Refining a nanobody against a bacterial DUF503 protein

A glutamate on a helix of the target, a bacterial DUF503 domain-containing protein, stands out in a site that continues through a short loop into a strand. The binder is a nanobody, numbered sequentially along its chain. All structures and outcomes here come from computation, not from experiment.

Target sequence: MIIGVRTFDLYIPGCRSLKEKRFVVKSLRDKIRSRFNVSVAEVDHHDLWQRVKIAVVVVNTSADYTNGLLDKVLQIVESERRVNIIEIQTELL

Starting nanobody: QVQLQESGGGLVQAGGSLRLSCAASGGTSNLVLMGWFRQAPGKEREFVAASSWAGVRTYYADSVRGRFTISRDNAKNTVYLEMNSLKPEDTAVYYCAALRSWYDDEVTAEGVSFWGQGTQVTVSS

Folding the sequences together gives this model.
């Protein structure tokens, strides 16, 4: 059993409210979950308008498949023009 | 430990072209950017170009925009710098660079987490 976790520490330039932040985060989560059977959660910076940390979690039997899936999620996050990636952490359990 | 290996440097006439390669190995899964800096004799190391880790976003110094192209082969953890219309002022040691974090509008040498050993590019007039 392989548990893949990737966290994305994100900056949201120009975001001016928690409501606007929630919209951006929901949009990104929906894009990821529409493509992949994964769990996506906001895990830090809840009270900041221009910061969010999201975690993506997947369970699989293959490390190679899990890494490939997480790389495709990274591509989705990089394509979201409303956010910039500050830092990534990745763990396979 | 991430290791970066450059190749493709050499001597070329002004107006010519070169393609640099940099292969990353080791624990690369947490990198956010990969790219190139250069250092001419007697000068500080300066930014040239960078690509986001998945290859979606690219960044260029003004001095090379339109002449140099950065690209990635995601399957090989390799970044390429295609250098066209080379000028004598492009002569430098070119260093591959990888970043684990990035939170500025600028890519600076102080933010680089891992450096390659460098490859010499010499452009003769």
């Amino acid at each position: 059993m392989i548990i893949g976790v990737r966290t994305f520490d994100l900056y949201i330039p120009g975001c001016r409210s928690l409501k606007e932040k929630r919209f951006v985060v929901k949009s990104l989560r929906d894009k990821i979950r529409s493509r992949f059977n994964v769990s996506v959660a906001e895990v830090d910076h809840h009270d900041l308008w221009q910061r969010v940390k999201i975690a993506v979690v997947v369970v699989n039997t293959s490390a190679d498949y899990t890494n490939g899936l997480l790389d495709k999620v990274l591509q989705i996050v990089e394509s979201e023009r409303r956010v910039n990636i500050i830092e990534i952490q990745t763990e396979l359990l | 430990q991430v290791q970066l290996q450059e190749s493709g440097g050499g001597l070329v006439q002004a107006g010519g072209s070169l393609r640099l390669s940099c292969a990353a190995s080791g624990g690369t899964s947490n990198l956010v950017l990969m790219g190139w800096f250069r250092q001419a004799p007697g000068k500080e190391r300066e930014f040239v170009a960078a690509s986001s880790w998945a290859g979606v976003r690219t960044y260029y110094a003004d001095s090379v925009r339109g002449r140099f192209t950065i690209s990635r082969d995601n399957a090989k953890n390799t970044v390429y710098l295609e250098m066209n219309s080379l000028k004598p002022e492009d002569t430098a040691v070119y260093y591959c660079a990888a970043l684990r974090s990035w939170y500025d509008d600028e890519v600076t040498a102080e933010g680089v987490s891992f450096w390659g050993q460098g490859t010499q590019v010499t452009v003769s007039s």

That glutamate is Glu78, and the nanobody's CDR2 loop gathers around it. CDR1 and CDR3 lie against the target strand running from Asn84 to Thr90. Each trial edits the incumbent, meaning the best design so far, and is compared with it.

Trial 1. Ser52→Tyr replaces a CDR2 serine that hydrogen-bonds to target Glu78 and rests against it. Introduced into this binder, the edit is a predicted setback for binding. Tyrosine still touches Glu78 but forms no hydrogen bond, and the backbones of binder Trp53 and Ala54 lose theirs to the same glutamate. The ring probably crowds a snug polar cradle.

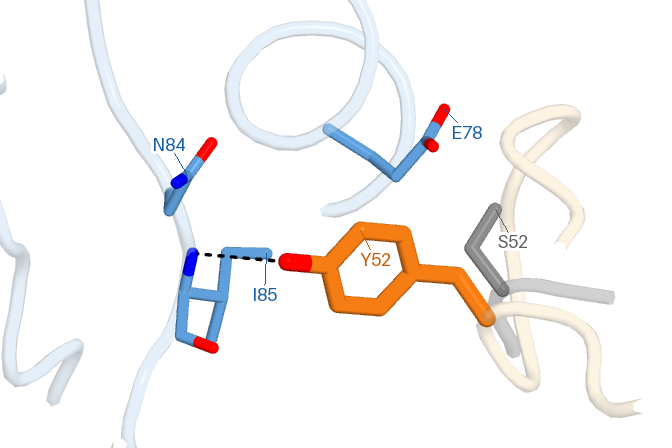
Ser52→Tyr beside target Glu78, Asn84 and Ile85, with the old side chain gray, the new one orange and target residues blue. The close-ups each come from a single predicted structure, whose polar contacts are dashed; the text counts only contacts that most of the models share.

Trial 2. Arg57→Tyr changes the CDR2 arginine that hydrogen-bonds to target Asn84 and to the backbone of Glu78, Glu80 and Val83. The likely effect is that binding gets much weaker. The variant has no reliable pose. Arginine's guanidinium group can donate to several carbonyl oxygens at once, which a tyrosine hydroxyl presumably cannot match.

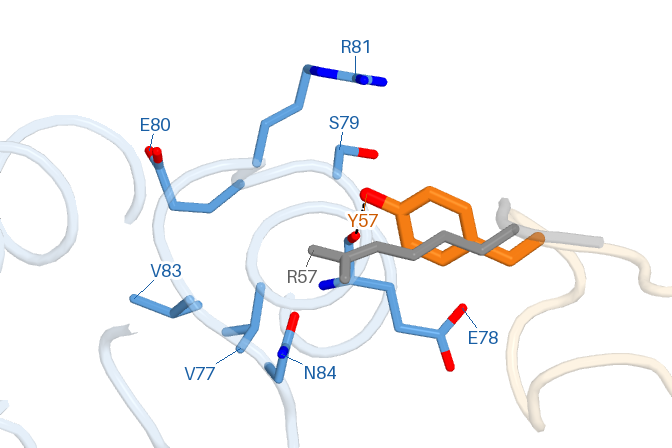
Arg57→Tyr with target Val77 through Arg81, Val83 and Asn84.

Trial 3. Ser101→Arg lengthens a CDR3 residue that lies against target Glu87. Introducing it increases predicted affinity, and the variant becomes the incumbent. Arginine keeps the packing and adds a salt bridge to Glu87. A long, positive side chain beside this acid apparently outweighs any repulsion from nearby target Arg51.

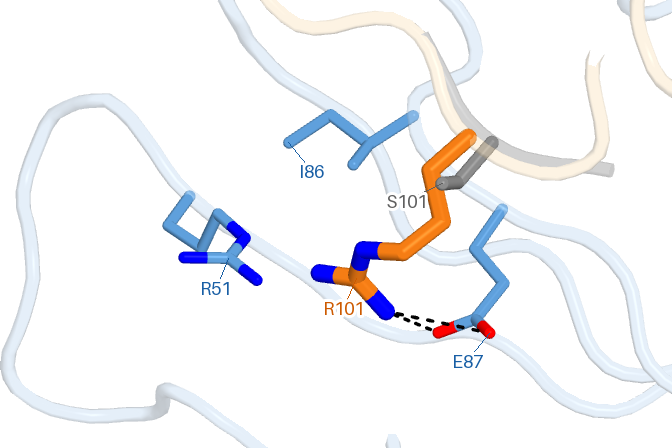
Ser101→Arg with target Arg51, Ile86 and Glu87.

Trial 4. Arg57→Pro alters the arginine bonded to the target's helix end and loop. The computed verdict is strongly detrimental, and no convincing complex emerges. Proline has no hydrogen-bond donor and restricts the backbone, so it may both remove the attachment and distort CDR2.

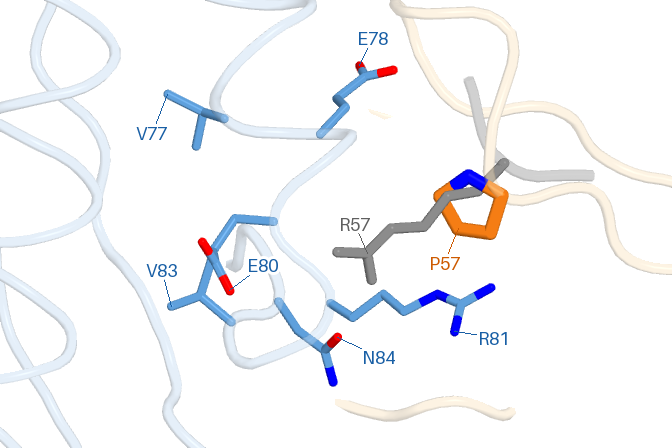
Arg57→Pro, laid onto the earlier design's pose, with target Val77, Glu78, Glu80, Arg81, Val83 and Asn84.

Trial 5. Arg101→Ser and Trp102→Tyr come together in CDR3, where the arginine pairs with target Glu87 and the tryptophan makes a backbone-to-backbone hydrogen bond with Ile86. Predicted affinity goes down. Tyrosine preserves the backbone bond, but serine only grazes Ile86 and Glu87, and binder Asn30 loses its packing on Ile88. Given trial 3, losing the arginine is a plausible cause, though the tyrosine's share is unknown.

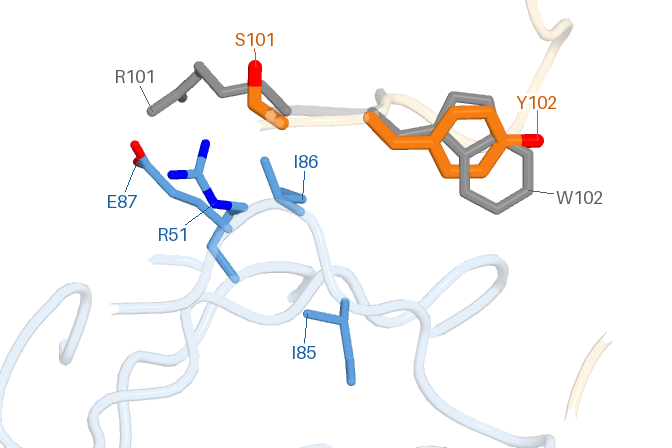
Arg101→Ser and Trp102→Tyr with target Arg51, Ile85, Ile86 and Glu87.

Trial 6. Trp102→Leu puts a smaller side chain on the residue whose backbone pairs with target Ile86. This variant is predicted to bind more tightly and becomes the incumbent. The backbone bond persists and nothing new appears, so the contacts do not explain the gain.

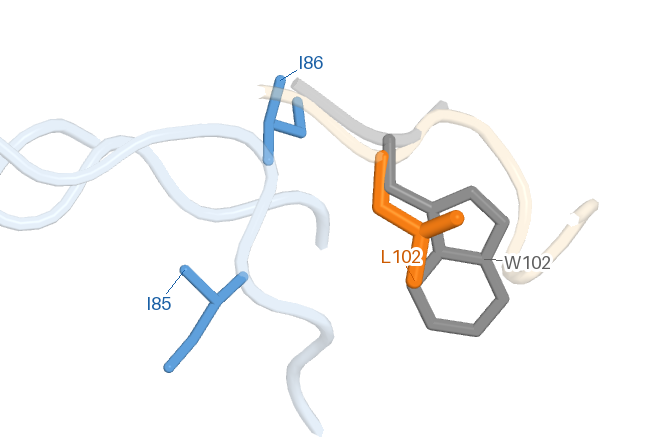
Trp102→Leu with target Ile85 and Ile86.

Trial 7. Val32→Tyr changes a CDR1 valine resting on target Glu87 and Ile88, while Arg101→Phe replaces the salt-bridge partner of Glu87. Together they are a large setback for predicted binding. Tyrosine reaches Leu74, Glu78, Ile85 and Ile88, phenylalanine lies on Asn84, and binder Arg100 takes over the salt bridge. In CDR2, however, Trp53 loses its bond to Glu78 and Ala54 its packing on Leu74 and Glu78. The tyrosine may be wedging that loop away, but the two edits cannot be separated.

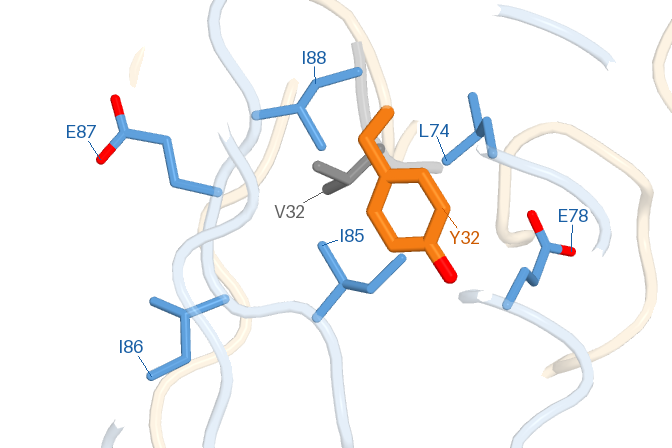
Val32→Tyr with target Leu74, Glu78 and Ile85 through Ile88.

Trial 8. Trp53→Met is paired with Asp105→Glu. The CDR2 tryptophan touches target Leu74 and bonds to Glu78 through its backbone, while the CDR3 aspartate only brushes Asn84. The likely effect is that binding gets stronger, and both edits pass into the incumbent. Methionine keeps the backbone bond but leaves Leu74. Glutamate, longer by a methylene, packs against Asn84 and hydrogen-bonds to it, and binder Asn30 gains a bond to Gln89. The added reach may help, although neither edit is tested alone.

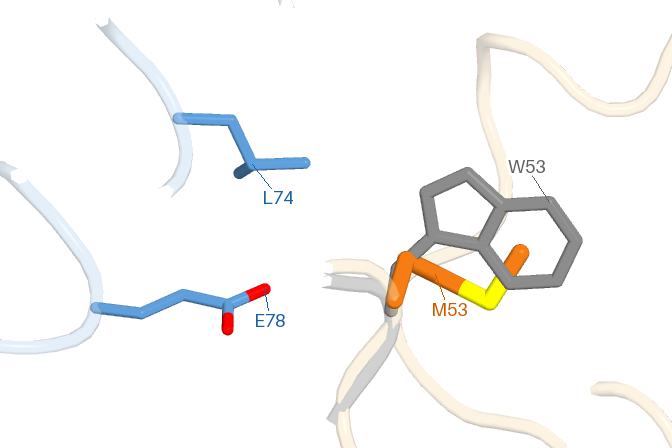
Trp53→Met with target Leu74 and Glu78.

Trial 9. Arg101→Gly removes the side chain that packs and pairs with target Glu87. Introducing it decreases predicted affinity. Glycine makes only glancing contact with Ile86. As with serine, the likely problem is that a small, neutral residue neither covers Glu87 well nor complements its charge.

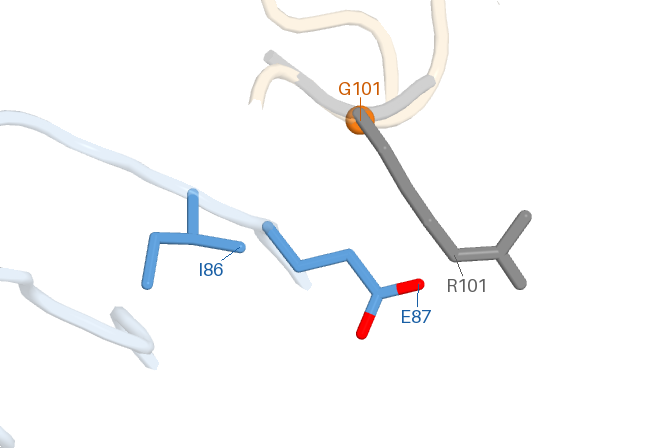
Arg101→Gly with target Ile86 and Glu87.

Trial 10. Leu31→Lys changes a CDR1 residue in faint contact with target Ile88, and Arg57→Trp replaces the arginine bonded to Glu78, Glu80, Val83 and Asn84. The computed verdict is severely detrimental, and the binder cannot be placed with confidence. The earlier results at position 57 suggest that losing arginine is enough to account for this, so little can be learned about the lysine.

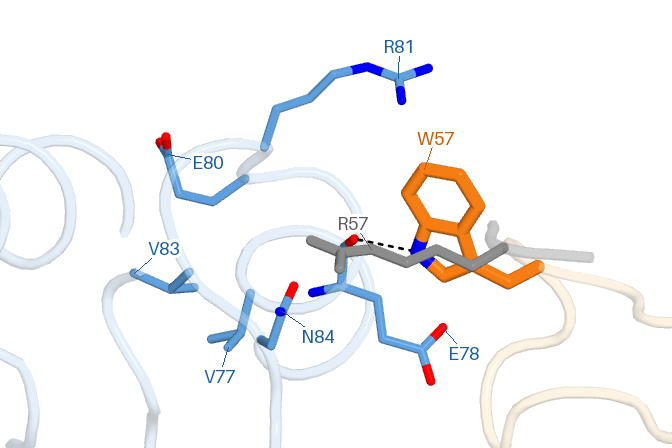
Arg57→Trp with target Val77, Glu78, Glu80, Arg81, Val83 and Asn84.

Trial 11. Arg57→Glu reverses the charge of the side chain that bonds to the target's loop backbone. Predicted affinity falls steeply, again without a dependable pose. A carboxylate accepts hydrogen bonds, as carbonyl oxygens do, so it is probably repelled where arginine is attracted.

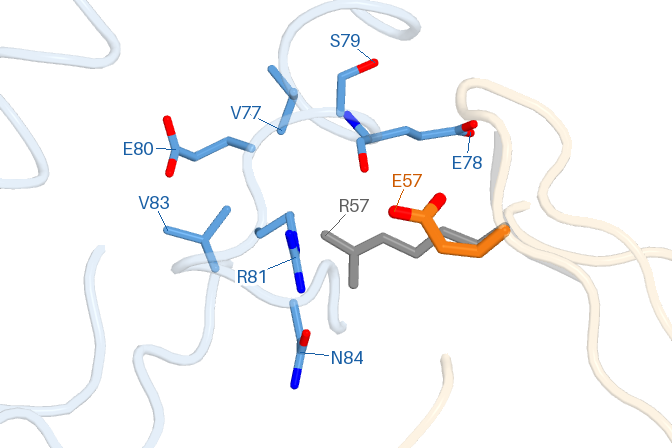
Arg57→Glu, laid onto the earlier design's pose, with target Val77 through Arg81, Val83 and Asn84.

Trial 12. Asn30→His changes a CDR1 residue that hydrogen-bonds to target Gln89 and Thr90, including the latter's backbone. The variant is predicted to bind about as tightly as the incumbent, which stays. Histidine gives up the hydrogen bonds and lies against both residues. Its packing may compensate, or these bonds may contribute little to begin with.

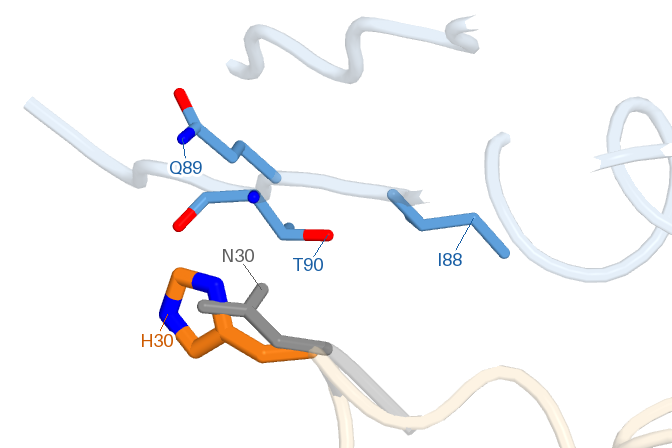
Asn30→His with target Ile88, Gln89 and Thr90.

Trial 13. Arg101→Lys puts a different positive side chain in place of the one paired with target Glu87. In this binder it is a roughly neutral change for predicted binding, and arginine is retained. Lysine packs against Glu87 without a modelled salt bridge. Set beside serine and glycine, this suggests that length and perhaps general charge attraction matter more than the exact pairing.

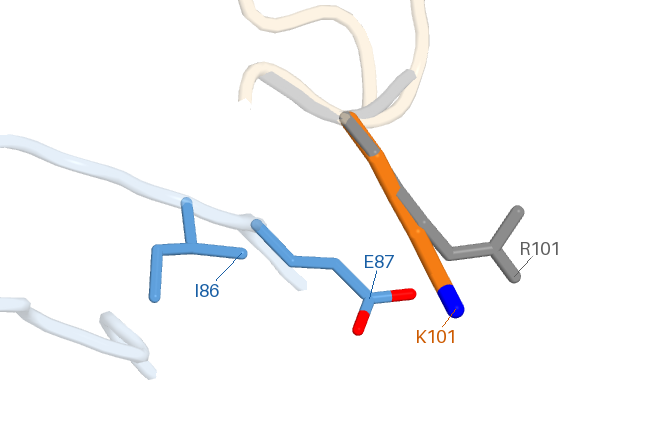
Arg101→Lys with target Ile86 and Glu87.

Trial 14. Ser52→Asp changes the serine hydrogen-bonded to target Glu78, and Asp104→Glu extends a CDR3 residue that skims Tyr11. The likely effect is that binding gets far weaker. No trustworthy pose is found. Placing a carboxylate against Glu78 is the natural suspect, since it exchanges a donor for a like charge, but a contribution from position 104 cannot be excluded.

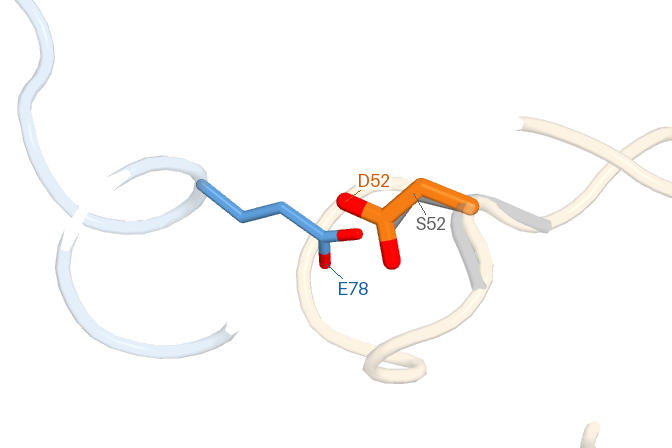
Ser52→Asp, laid onto the earlier design's pose, with target Glu78.

Trial 15. Val32→Leu enlarges the residue on target Glu87 and Ile88. With it comes Val56→Thr in CDR2, where valine packs against Glu78 and Ser79 and bonds to Glu78 through its backbone. Introducing the pair greatly decreases predicted affinity. Leucine spreads across Ile85 through Ile88, and threonine bonds to Glu78 and, by its backbone, to Arg81. Yet binder Ser52 no longer packs on Glu78, nor Ala54 on Leu74. As in trial 7, the new contacts seem to come at the cost of CDR2's fit, and either edit could be responsible.

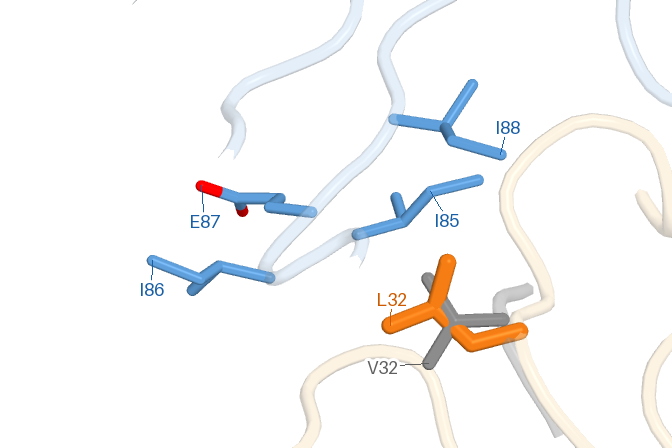
Val32→Leu with target Ile85 through Ile88.

Trial 16. Val56→His, on its own, replaces the valine lying against target Glu78 and Ser79. The computed verdict is detrimental. Histidine retains those contacts and the backbone bond to Glu78, and also reaches Gln75. The contacts offer no explanation for the decline, though a polar ring may sit less comfortably here than a compact nonpolar group.

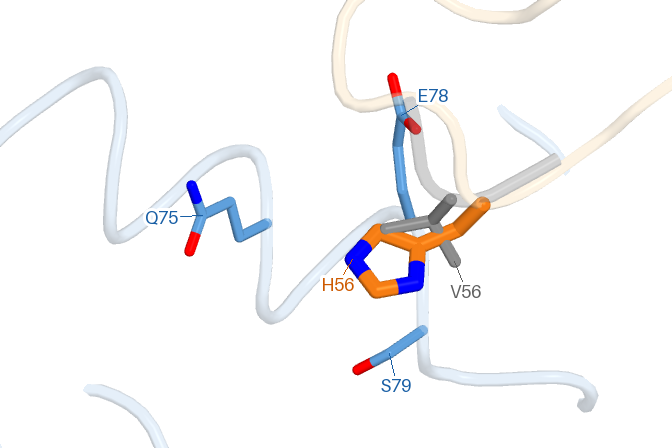
Val56→His with target Gln75, Glu78 and Ser79.

Trial 17. Arg57→Asn substitutes a short, neutral amide for the arginine that spans target Glu78, Glu80, Val83 and Asn84. Predicted affinity goes down, though less than with the other replacements here. Asparagine still bonds to the Glu78 backbone but loses the remaining partners. A small donor apparently does part of the job, while the whole of it calls for arginine's reach and broad tip.

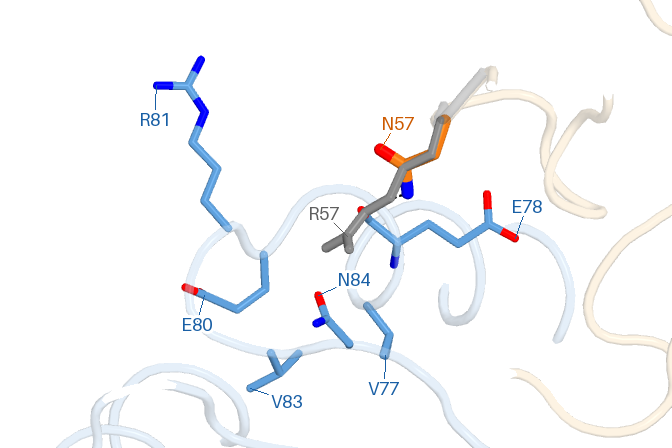
Arg57→Asn with target Val77, Glu78, Glu80, Arg81, Val83 and Asn84.

Trial 18. Ser29→Glu changes a CDR1 serine that touches target Thr90 and bonds to it through its backbone. The variant is predicted to bind much more loosely. Glutamate keeps both interactions, but the pose shifts and binder Asn30 loses its bond to Gln89. The larger, charged side chain may disturb how the binder sits, although the local contacts hardly account for so large a loss.

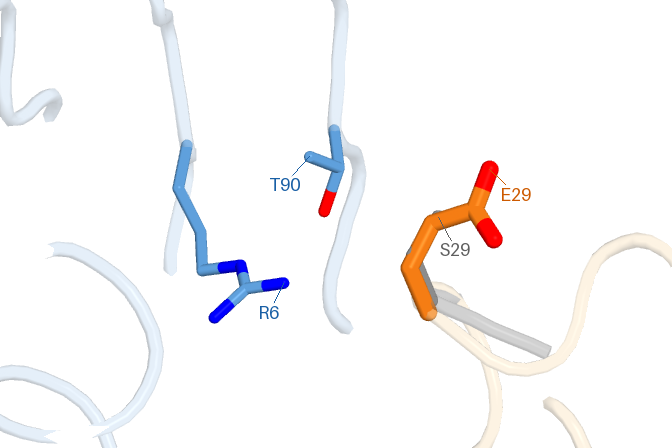
Ser29→Glu with target Arg6 and Thr90.

The best design overall is the incumbent from trial 8, carrying Trp53→Met, Ser101→Arg, Trp102→Leu and Asp105→Glu. It has a confidently modelled interface and is predicted to bind far better than the starting nanobody.

Final nanobody: QVQLQESGGGLVQAGGSLRLSCAASGGTSNLVLMGWFRQAPGKEREFVAASSMAGVRTYYADSVRGRFTISRDNAKNTVYLEMNSLKPEDTAVYYCAALRRLYDEEVTAEGVSFWGQGTQVTVSS

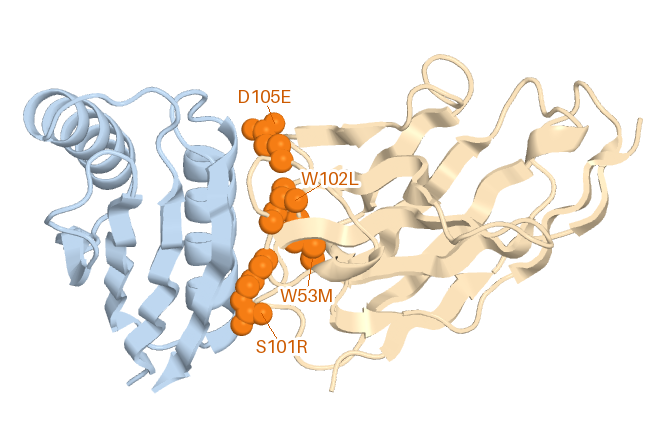
The whole final complex, with the target pale blue, the binder pale orange and the side chains that differ from the start as orange spheres.

The predictions favor a binder that cradles target Glu78 and bonds to the backbone just beyond it. Binder Arg57 carries that backbone attachment, and every replacement tried fares worse. Around Glu78 itself, they favor a small hydroxyl donor at binder position 52, undisturbed backbone bonds from positions 53, 54 and 56, and valine at 56.

Along the target strand, the predictions favor a long, positive residue at binder position 101, either arginine or lysine, facing Glu87. Position 102 bonds to Ile86 through its backbone and does better with leucine than tryptophan, while Tyr103 packs against the same isoleucine. Met53 and Glu105, the latter reaching target Asn84, are supported only as a pair. In CDR1, position 30 accepts asparagine or histidine, and the small Ser29 and Val32 are best retained.

The changes to avoid are any loss of Arg57, a bulky ring at 52, a tiny residue at 101 and glutamate at 29. An acid at 52 and larger residues at 32 are also suspect, although they appear only alongside other edits. Extra contacts are not favored when they come with a looser fit of CDR2 against the target's helix.